Client: Which surface of the target, a phage tail assembly protein, does my minibinder cover?

Consultant: A helical face with a hydrophobic center and charged edges. The structures and outcomes here all come from computation, with nothing measured at the bench.

Client: This is the target sequence: MESLLDSMTITLSRPFIIKGESCDTITIREPKLRDRIMFSNDKSGLEERTATMLARLANLEREDLYALPACDYDQIEAAFNELVKHPKDRHQI

And this is the starting binder: SEALRQEVRREAVRYFGALIDEAIASGSPDYGWEVFLAYMRVSTRIAQPGLSAADLRQIRRDARAVLREKQPELDRLEEELRRQ

The predicted pose of the binder on its target:
Amino acid sequence: MESLLDSMTITLSRPFIIKGESCDTITIREPKLRDRIMFSNDKSGLEERTATMLARLANLEREDLYALPACDYDQIEAAFNELVKHPKDRHQI
Amino acid sequence: SEALRQEVRREAVRYFGALIDEAIASGSPDYGWEVFLAYMRVSTRIAQPGLSAADLRQIRRDARAVLREKQPELDRLEEELRRQ
């Protein structure tokens, strides 16, 4: 079970160095109203705003997110798409 | 088949454009969040089963082009909402 009510944990395709430590997983928290407000106030381009939002939810630096393999980044996006749904409507990713 | 995958890609981008048009027509103060959610939905493998990573990247590129084309309308909506 990689999902809780307020977060989802993805397993990375390979170990990844985050803040000097080898990590096998990334945990993404559920967005809150403040996250929507910060996103709405961000006037950067869509991809940059998205990366800023996802990095914040994952407690990562944006540069760490940019360095991830595309398949791992895609899993973070998938987790986000589930976390914005009502918990009863979520699917395992 | 490649033909089927191409049609699925085109349909995904078409629906993204329609969702942007709906947000503009509604005048929603939350249009930015609505457009973002629509973009995330069409650009993820979960929302588009059977597509490769390359297909998803193409959908993302095409969706960005649609957004760029509609940006002037979104800017006008933003200005209208700020006056309220």

How do they meet?

Consultant: The binder's second helix lays Trp33, Phe36, Leu37, Tyr39 and Met40 across the target's Phe39, Leu46, Thr50, Met53, Phe80 and Val84. Around them, binder Asp30, Arg60 and Arg64 form salt bridges with target Arg36, Glu77 and Glu47, respectively. Each mutant is compared with the parent, meaning the best design so far.

Client: What happens with leucine 37 to lysine and valine 42 to threonine?

Consultant: That mutant comes out ahead in the prediction and becomes the parent. Leu37 packs against target Phe80 and Val84, whereas lysine keeps only Val84, plausibly using its carbon chain while its charge reaches water. Position 42 has no lasting contact either way. Binder Tyr39 gains a hydrogen bond to target Glu47, and binder Leu67 loosens from target Leu46. Neither mutation can take the credit alone.

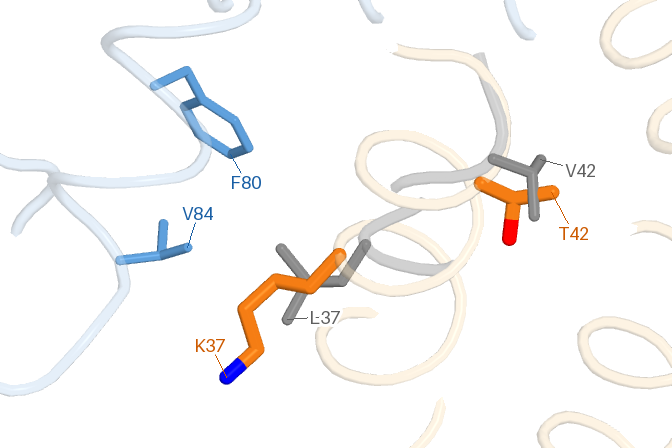
Leucine 37 to lysine and valine 42 to threonine, with target Phe80 and Val84; old side chains are gray, new ones orange and target residues blue. Only one of the repeated predictions is pictured each time, with dashes for its possible hydrogen bonds; the text counts only contacts that most of the models share.

Client: And arginine 41 to isoleucine with arginine 60 to glutamine?

Consultant: They rank far lower, and no reliable binding mode emerges. The parent's Arg41 only grazes target Asn81, but Arg60 pairs with target Glu77. Neutral glutamine cannot form that salt bridge, which may contribute.

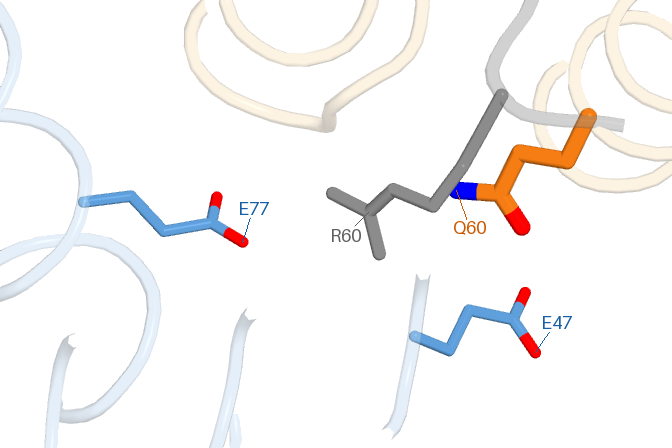
Arginine 60 to glutamine, with target Glu47 and Glu77.

Client: Suppose I change tryptophan 33 to tyrosine and lysine 37 to tyrosine?

Consultant: The calculation strongly disfavors that and cannot place the binder with confidence. Trp33 spans target Arg36, Phe39, Met53 and Phe80, and a smaller ring may leave that space underfilled. Tyr37 also puts a rigid ring where flexible lysine meets target Val84.

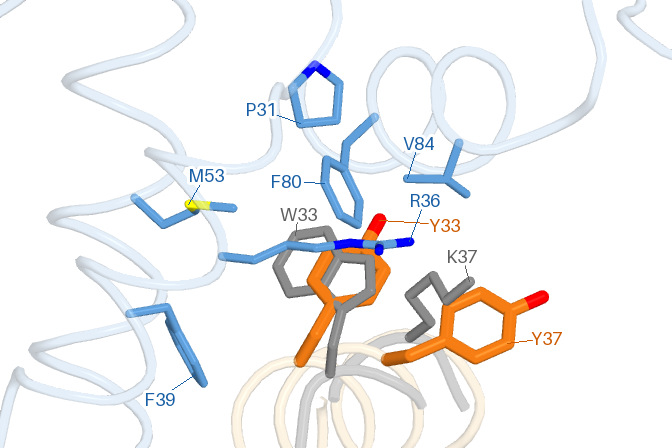
Tryptophan 33 and lysine 37 each to tyrosine, with target Arg36, Phe39, Met53, Phe80 and Val84.

Client: What about arginine 60 to tyrosine and leucine 67 to arginine?

Consultant: The pair is predicted to be very harmful, leaving the pose uncertain. Tyrosine has no charge to offer target Glu77. Leu67 only brushes target Leu46, though a charge there might upset the binder's own packing.

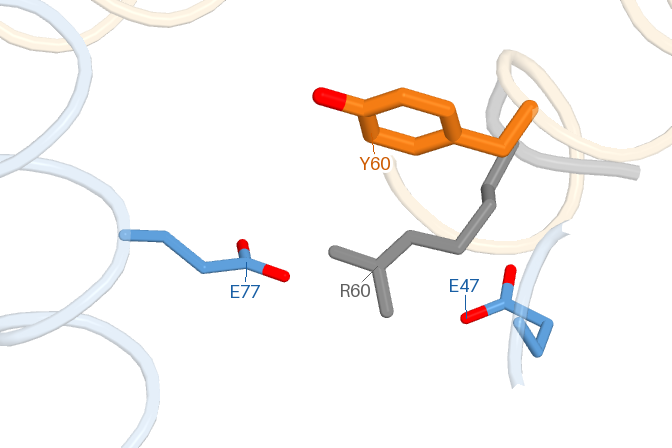
Arginine 60 to tyrosine, laid onto the parent's pose, with target Glu47 and Glu77.

Client: How do tyrosine 39 to arginine and arginine 41 to serine fare?

Consultant: They fall far behind in the prediction, without a dependable pose. Binder Tyr39 rests on target Leu46 and hydrogen-bonds to Glu47. Arginine might suit the glutamate but is probably a poor cover for the leucine. Shortening Arg41, near target Asn81, could matter too.

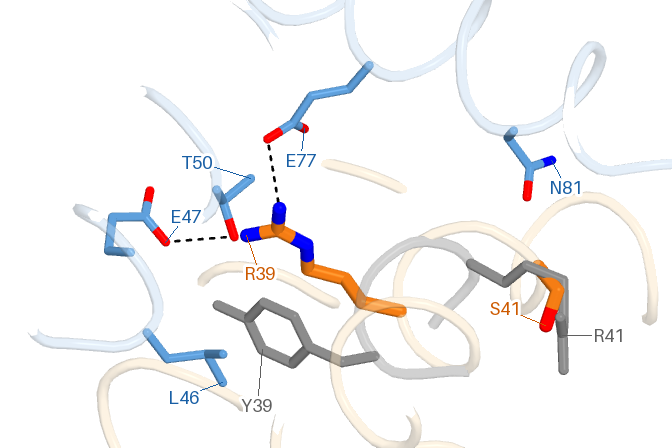
Tyrosine 39 to arginine and arginine 41 to serine, with target Leu46, Glu47, Thr50, Glu77 and Asn81.

Client: And arginine 41 to glutamine with arginine 64 to asparagine?

Consultant: This mutant ranks lower. Arg64 packs against target Glu47 and pairs with its charge, while the short, neutral asparagine merely skims Leu46 and Glu47. Gln41 makes only glancing contact with target Asn81 and Val84. Binder Tyr39 loses its hydrogen bond, and binder Ile46 leaves target Ile93. Weaker support around Glu47 is a plausible cause.

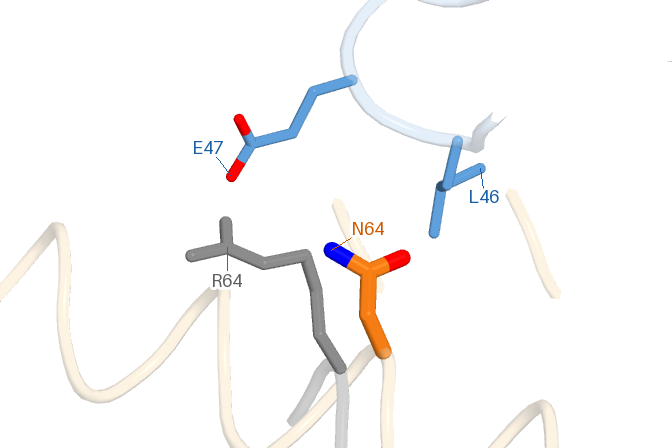
Arginine 64 to asparagine, with target Leu46 and Glu47.

Client: What of phenylalanine 36 to lysine and tyrosine 39 to isoleucine?

Consultant: Together they are computed to be highly unfavorable, with no trustworthy placement. Binder Phe36 sits among target Phe39, Leu46, Thr50 and Phe80, where burying a charge is likely costly. Isoleucine also lacks the hydroxyl that Tyr39 offers target Glu47.

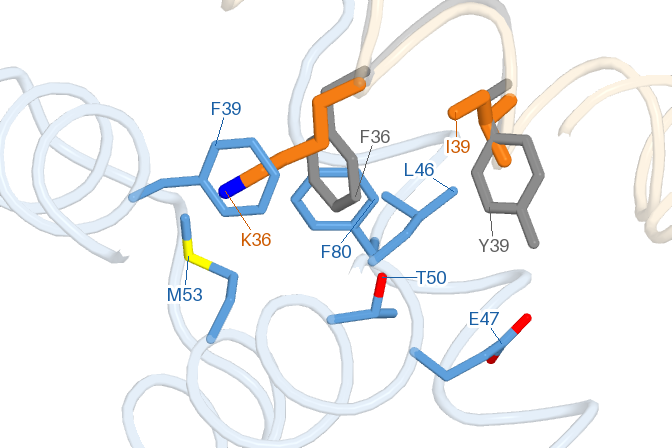
Phenylalanine 36 to lysine and tyrosine 39 to isoleucine, laid onto the parent's pose, with target Phe39, Leu46, Glu47 and Phe80.

Client: Take tryptophan 33 to glutamate and methionine 40 to asparagine.

Consultant: That ranks far below the parent, and the docking is unresolved. Both put polar groups in place of large hydrophobic ones: Trp33 against target Phe39, Met53 and Phe80, and Met40 against Thr50, Glu77 and Phe80. Any attraction between Glu33 and target Arg36 apparently cannot compensate.

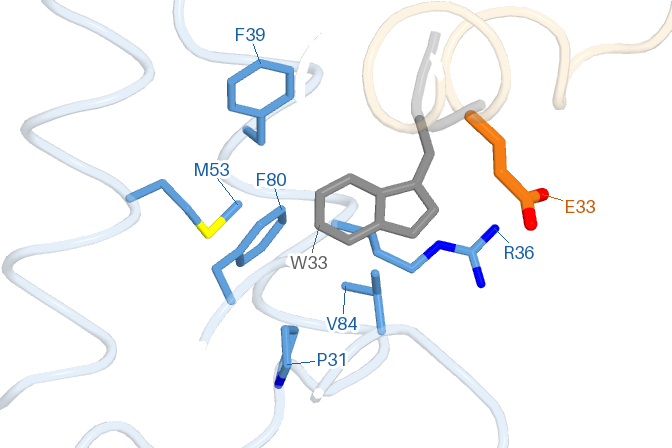
Tryptophan 33 to glutamate, laid onto the parent's pose, with target Arg36, Phe39, Met53 and Phe80.

Client: How about phenylalanine 36 to aspartate and isoleucine 46 to leucine?

Consultant: They are heavily disfavored by the calculation, which finds no convincing complex. Aspartate is short and charged, a poor match for target Phe39 and Phe80. Reshaping binder Ile46, which lies on target Ala78 and Ile93, looks milder, but its share is unknown.

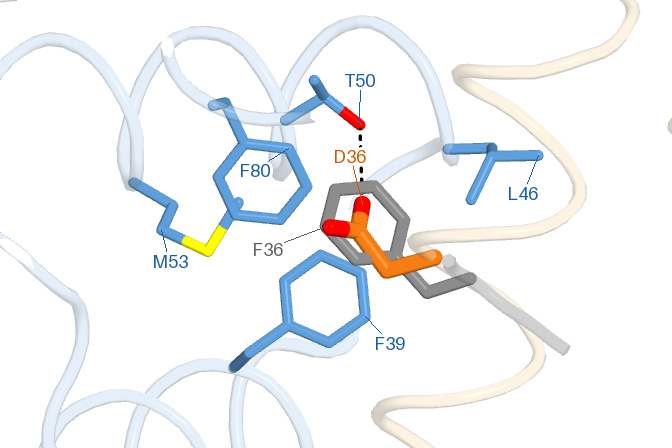
Phenylalanine 36 to aspartate, with target Phe39, Leu46, Thr50, Met53 and Phe80.

Client: And threonine 44 to valine with glutamine 71 to arginine?

Consultant: The prediction puts them far behind, with the pose in doubt. Valine matches threonine's shape but lacks the hydroxyl that can hydrogen-bond to target Asn81. Binder Gln71 has no regular target partner, so that bond is the more visible suspect.

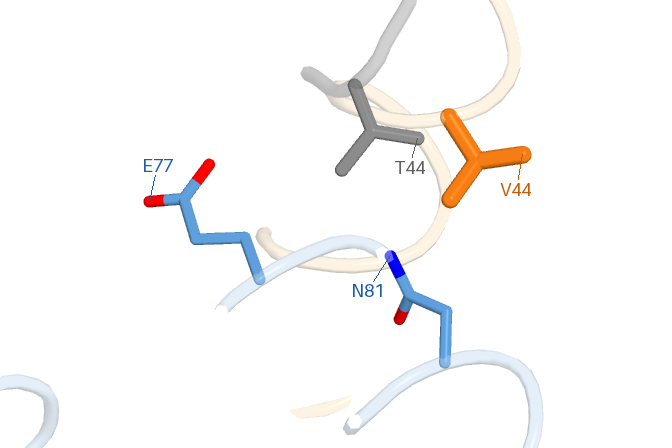
Threonine 44 to valine, with target Glu77 and Asn81.

Client: What do arginine 41 to leucine and arginine 60 to histidine do?

Consultant: They rank much lower and give no credible pose. Histidine is shorter and mostly neutral, so it probably cannot replace the bridge to target Glu77. Yet every mutant that alters Arg41 also loses ground, so its faint contact with target Asn81 may understate its role.

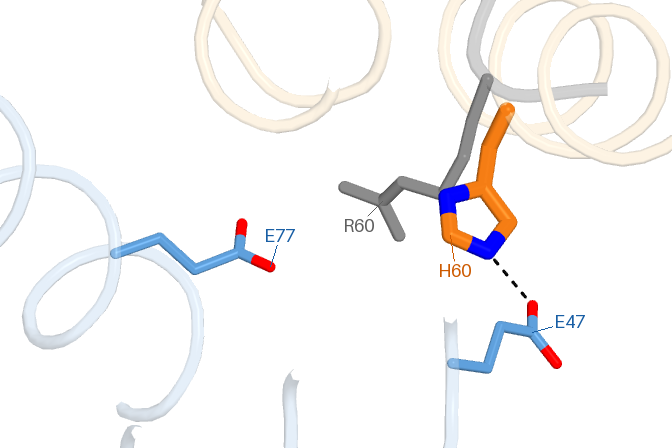
Arginine 60 to histidine, with target Glu47 and Glu77.

Client: Suppose lysine 37 to glutamate and tyrosine 39 to glutamate?

Consultant: The predicted harm is large, and the binder's position is unsettled. Glu39 gives up the ring on target Leu46 and would bring a negative charge near target Glu47, which should repel it. Glu37 reverses the charge beside target Val84.

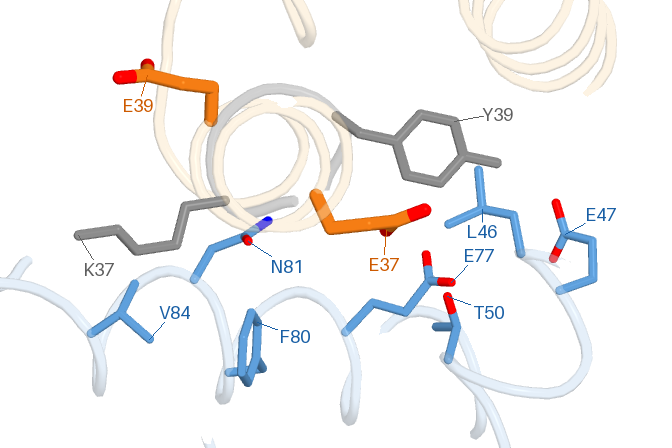
Lysine 37 and tyrosine 39 each to glutamate, laid onto the parent's pose, with target Leu46, Glu47, Phe80 and Val84.

Client: And phenylalanine 36 to methionine with glutamate 78 to aspartate?

Consultant: These are computed to be unfavorable, though less severely than the other position 36 mutants, and the pose is again unreliable. Methionine stays hydrophobic but may fit target Phe39 and Phe80 less well than a flat ring. Shortening binder Glu78 could also strain its salt bridge to target Lys43.

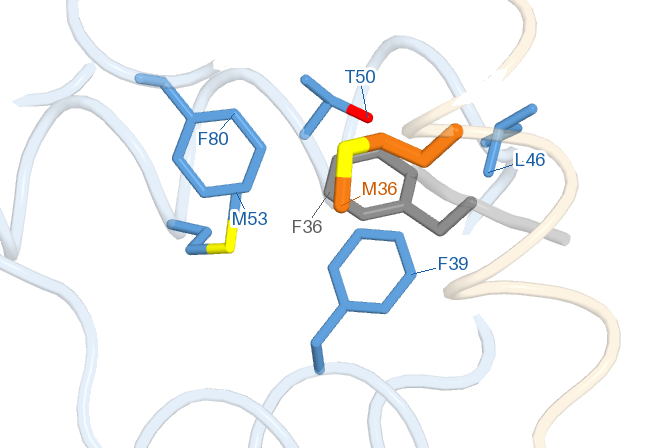
Phenylalanine 36 to methionine, with target Phe39, Leu46, Thr50, Met53 and Phe80.

Client: What about phenylalanine 36 to histidine and lysine 37 to isoleucine?

Consultant: This mutant comes out far behind in the prediction, with no clear binding mode. Histidine keeps a ring, but a smaller, polar one that probably suits the hydrophobic center poorly. Ile37 adds branching beside target Val84, with unknown effect.

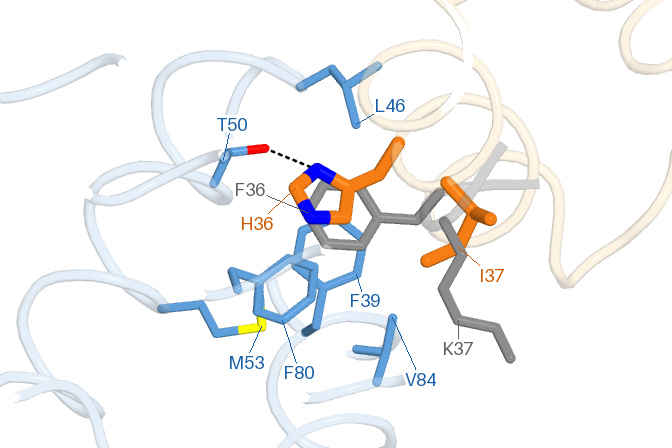
Phenylalanine 36 to histidine and lysine 37 to isoleucine, with target Phe39, Leu46, Phe80 and Val84.

Client: How do isoleucine 24 to glutamate and tyrosine 31 to histidine fare?

Consultant: The calculation strongly favors them, and this becomes the parent. Ile24 has no lasting target contact, but Glu24 packs against target Ser40 and forms a salt bridge with Arg49. More of the binder's first helix joins in: Val13 meets target Glu47, Ile20 meets Leu46, and Asp21 also pairs with Arg49. That apparently outweighs losing the binder's Tyr39 hydrogen bond, its Arg60 bridge and its Ile46 contact with target Ile93. Position 31 stays off the interface, so Glu24 is the likelier driver, though it is not tested alone.

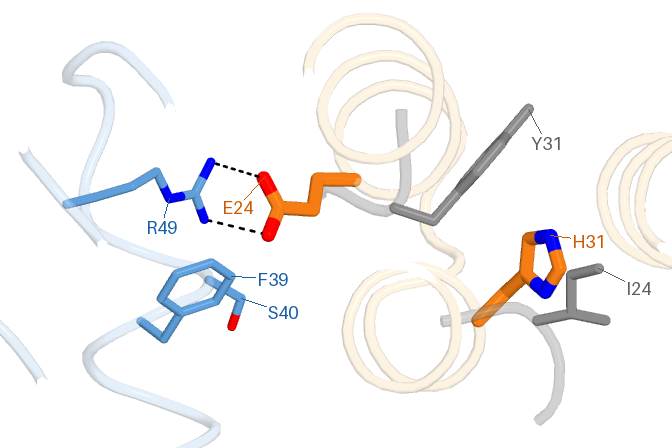
Isoleucine 24 to glutamate and tyrosine 31 to histidine, the old binder laid onto the new pose, with target Phe39, Ser40 and Arg49.

Client: And glutamate 24 to valine with alanine 47 to tyrosine?

Consultant: They rank far lower. Val24 loses target Ser40 and Arg49, and bulky Tyr47 loses the contact alanine makes with target Asp74. The binder shifts, and its Val13, Ile20 and Asp21 disengage, although the Tyr39 and Arg60 bonds return. This fits Glu24 anchoring the first helix, but crowding by Tyr47 could also move the binder.

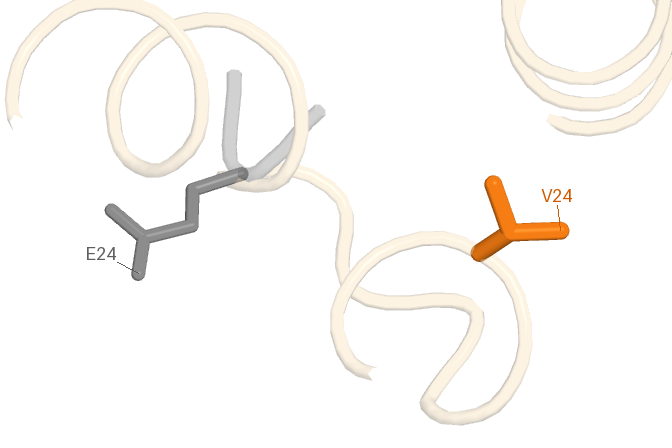
Glutamate 24 to valine, the old binder laid onto the new pose, with no target residue near enough to draw.

Client: What of aspartate 21 to asparagine and serine 28 to leucine?

Consultant: The pair is predicted to be helpful and is carried forward. Asn21 trades a salt bridge with target Arg49 for a hydrogen bond; with Glu24 already there, a second acid may be unnecessary. Position 28, in a loop, has no steady contact before or after, and binder Met40 loses touch with target Leu54. The contacts don't really explain the gain.

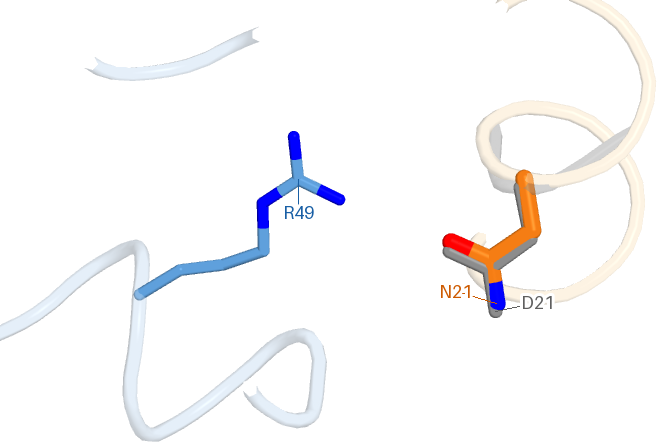
Aspartate 21 to asparagine, with target Arg49.

Client: Suppose isoleucine 20 to methionine and tyrosine 39 to alanine?

Consultant: That is computed to be very unfavorable. Met20 keeps target Leu46 and reaches further, to Phe39 and Arg49, but binder Ala39 no longer touches Leu46, and Glu24 slips off target Ser40. Losing the tyrosine ring may cost more than the added reach returns.

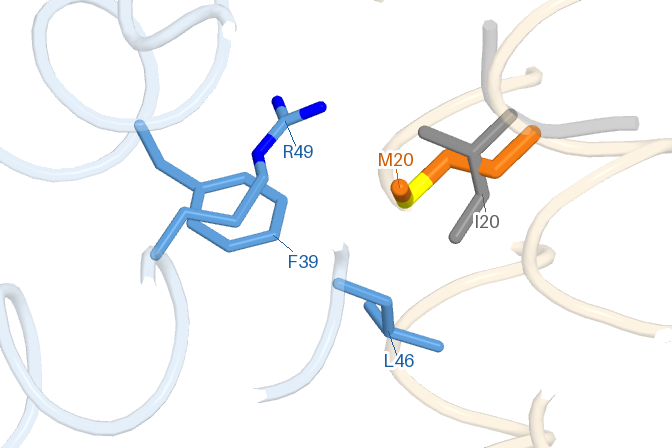
Isoleucine 20 to methionine, with target Phe39, Leu46 and Arg49.

Client: And glycine 17 to aspartate with lysine 37 to arginine?

Consultant: They are predicted to be harmless but no real help, so the parent stays. Asp17 packs against target Leu46, which glycine only grazes. Arg37 lies on target Val84 as lysine does, and binder Trp33 now reaches it too. Extra contacts need not improve predicted binding.

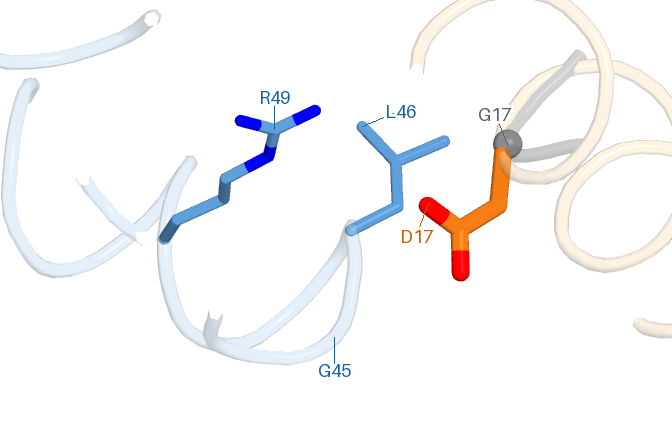
Glycine 17 to aspartate, with target Gly45, Leu46 and Arg49.

Client: Which design is best overall?

Consultant: The one carrying Asn21, Glu24, Leu28, His31, Lys37 and Thr42. It ranks far above the start, with a confidently predicted interface. Its sequence is: SEALRQEVRREAVRYFGALINEAEASGLPDHGWEVFKAYMRTSTRIAQPGLSAADLRQIRRDARAVLREKQPELDRLEEELRRQ

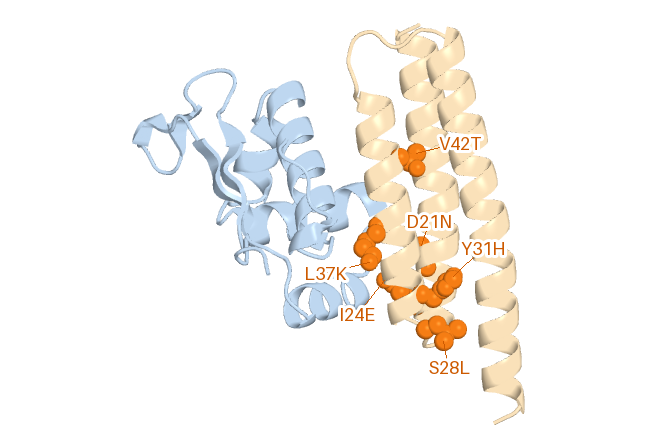
The final complex, with the target pale blue, the binder pale orange and side chains that differ from the start as orange spheres.

Client: So what does this target want from a binder?

Consultant: The mutations come in pairs, so individual roles are inferred. The predictions favor large hydrophobic side chains at the center: binder Trp33, Phe36 and Met40 over target Phe39, Thr50, Met53 and Phe80, with binder Tyr39 and Ile20 on target Leu46.

At the edges they favor matched polar partners. Binder Glu24 and Asn21 meet target Arg49, Asp30 pairs with Arg36, Ser43 bonds to Glu77, and Thr44 and the Met40 backbone bond to Asn81. Lysine or arginine suits binder position 37, beside target Val84, and small Ala47 fits against target Asp74.

They disfavor mutants that shrink the central side chains or make them polar, remove the Thr44 hydroxyl, enlarge Ala47 or make position 24 hydrophobic. Replacing binder Arg41, Arg60 or Arg64 also fares poorly, but only in tests made before the first helix engages, and the final design does without their salt bridges.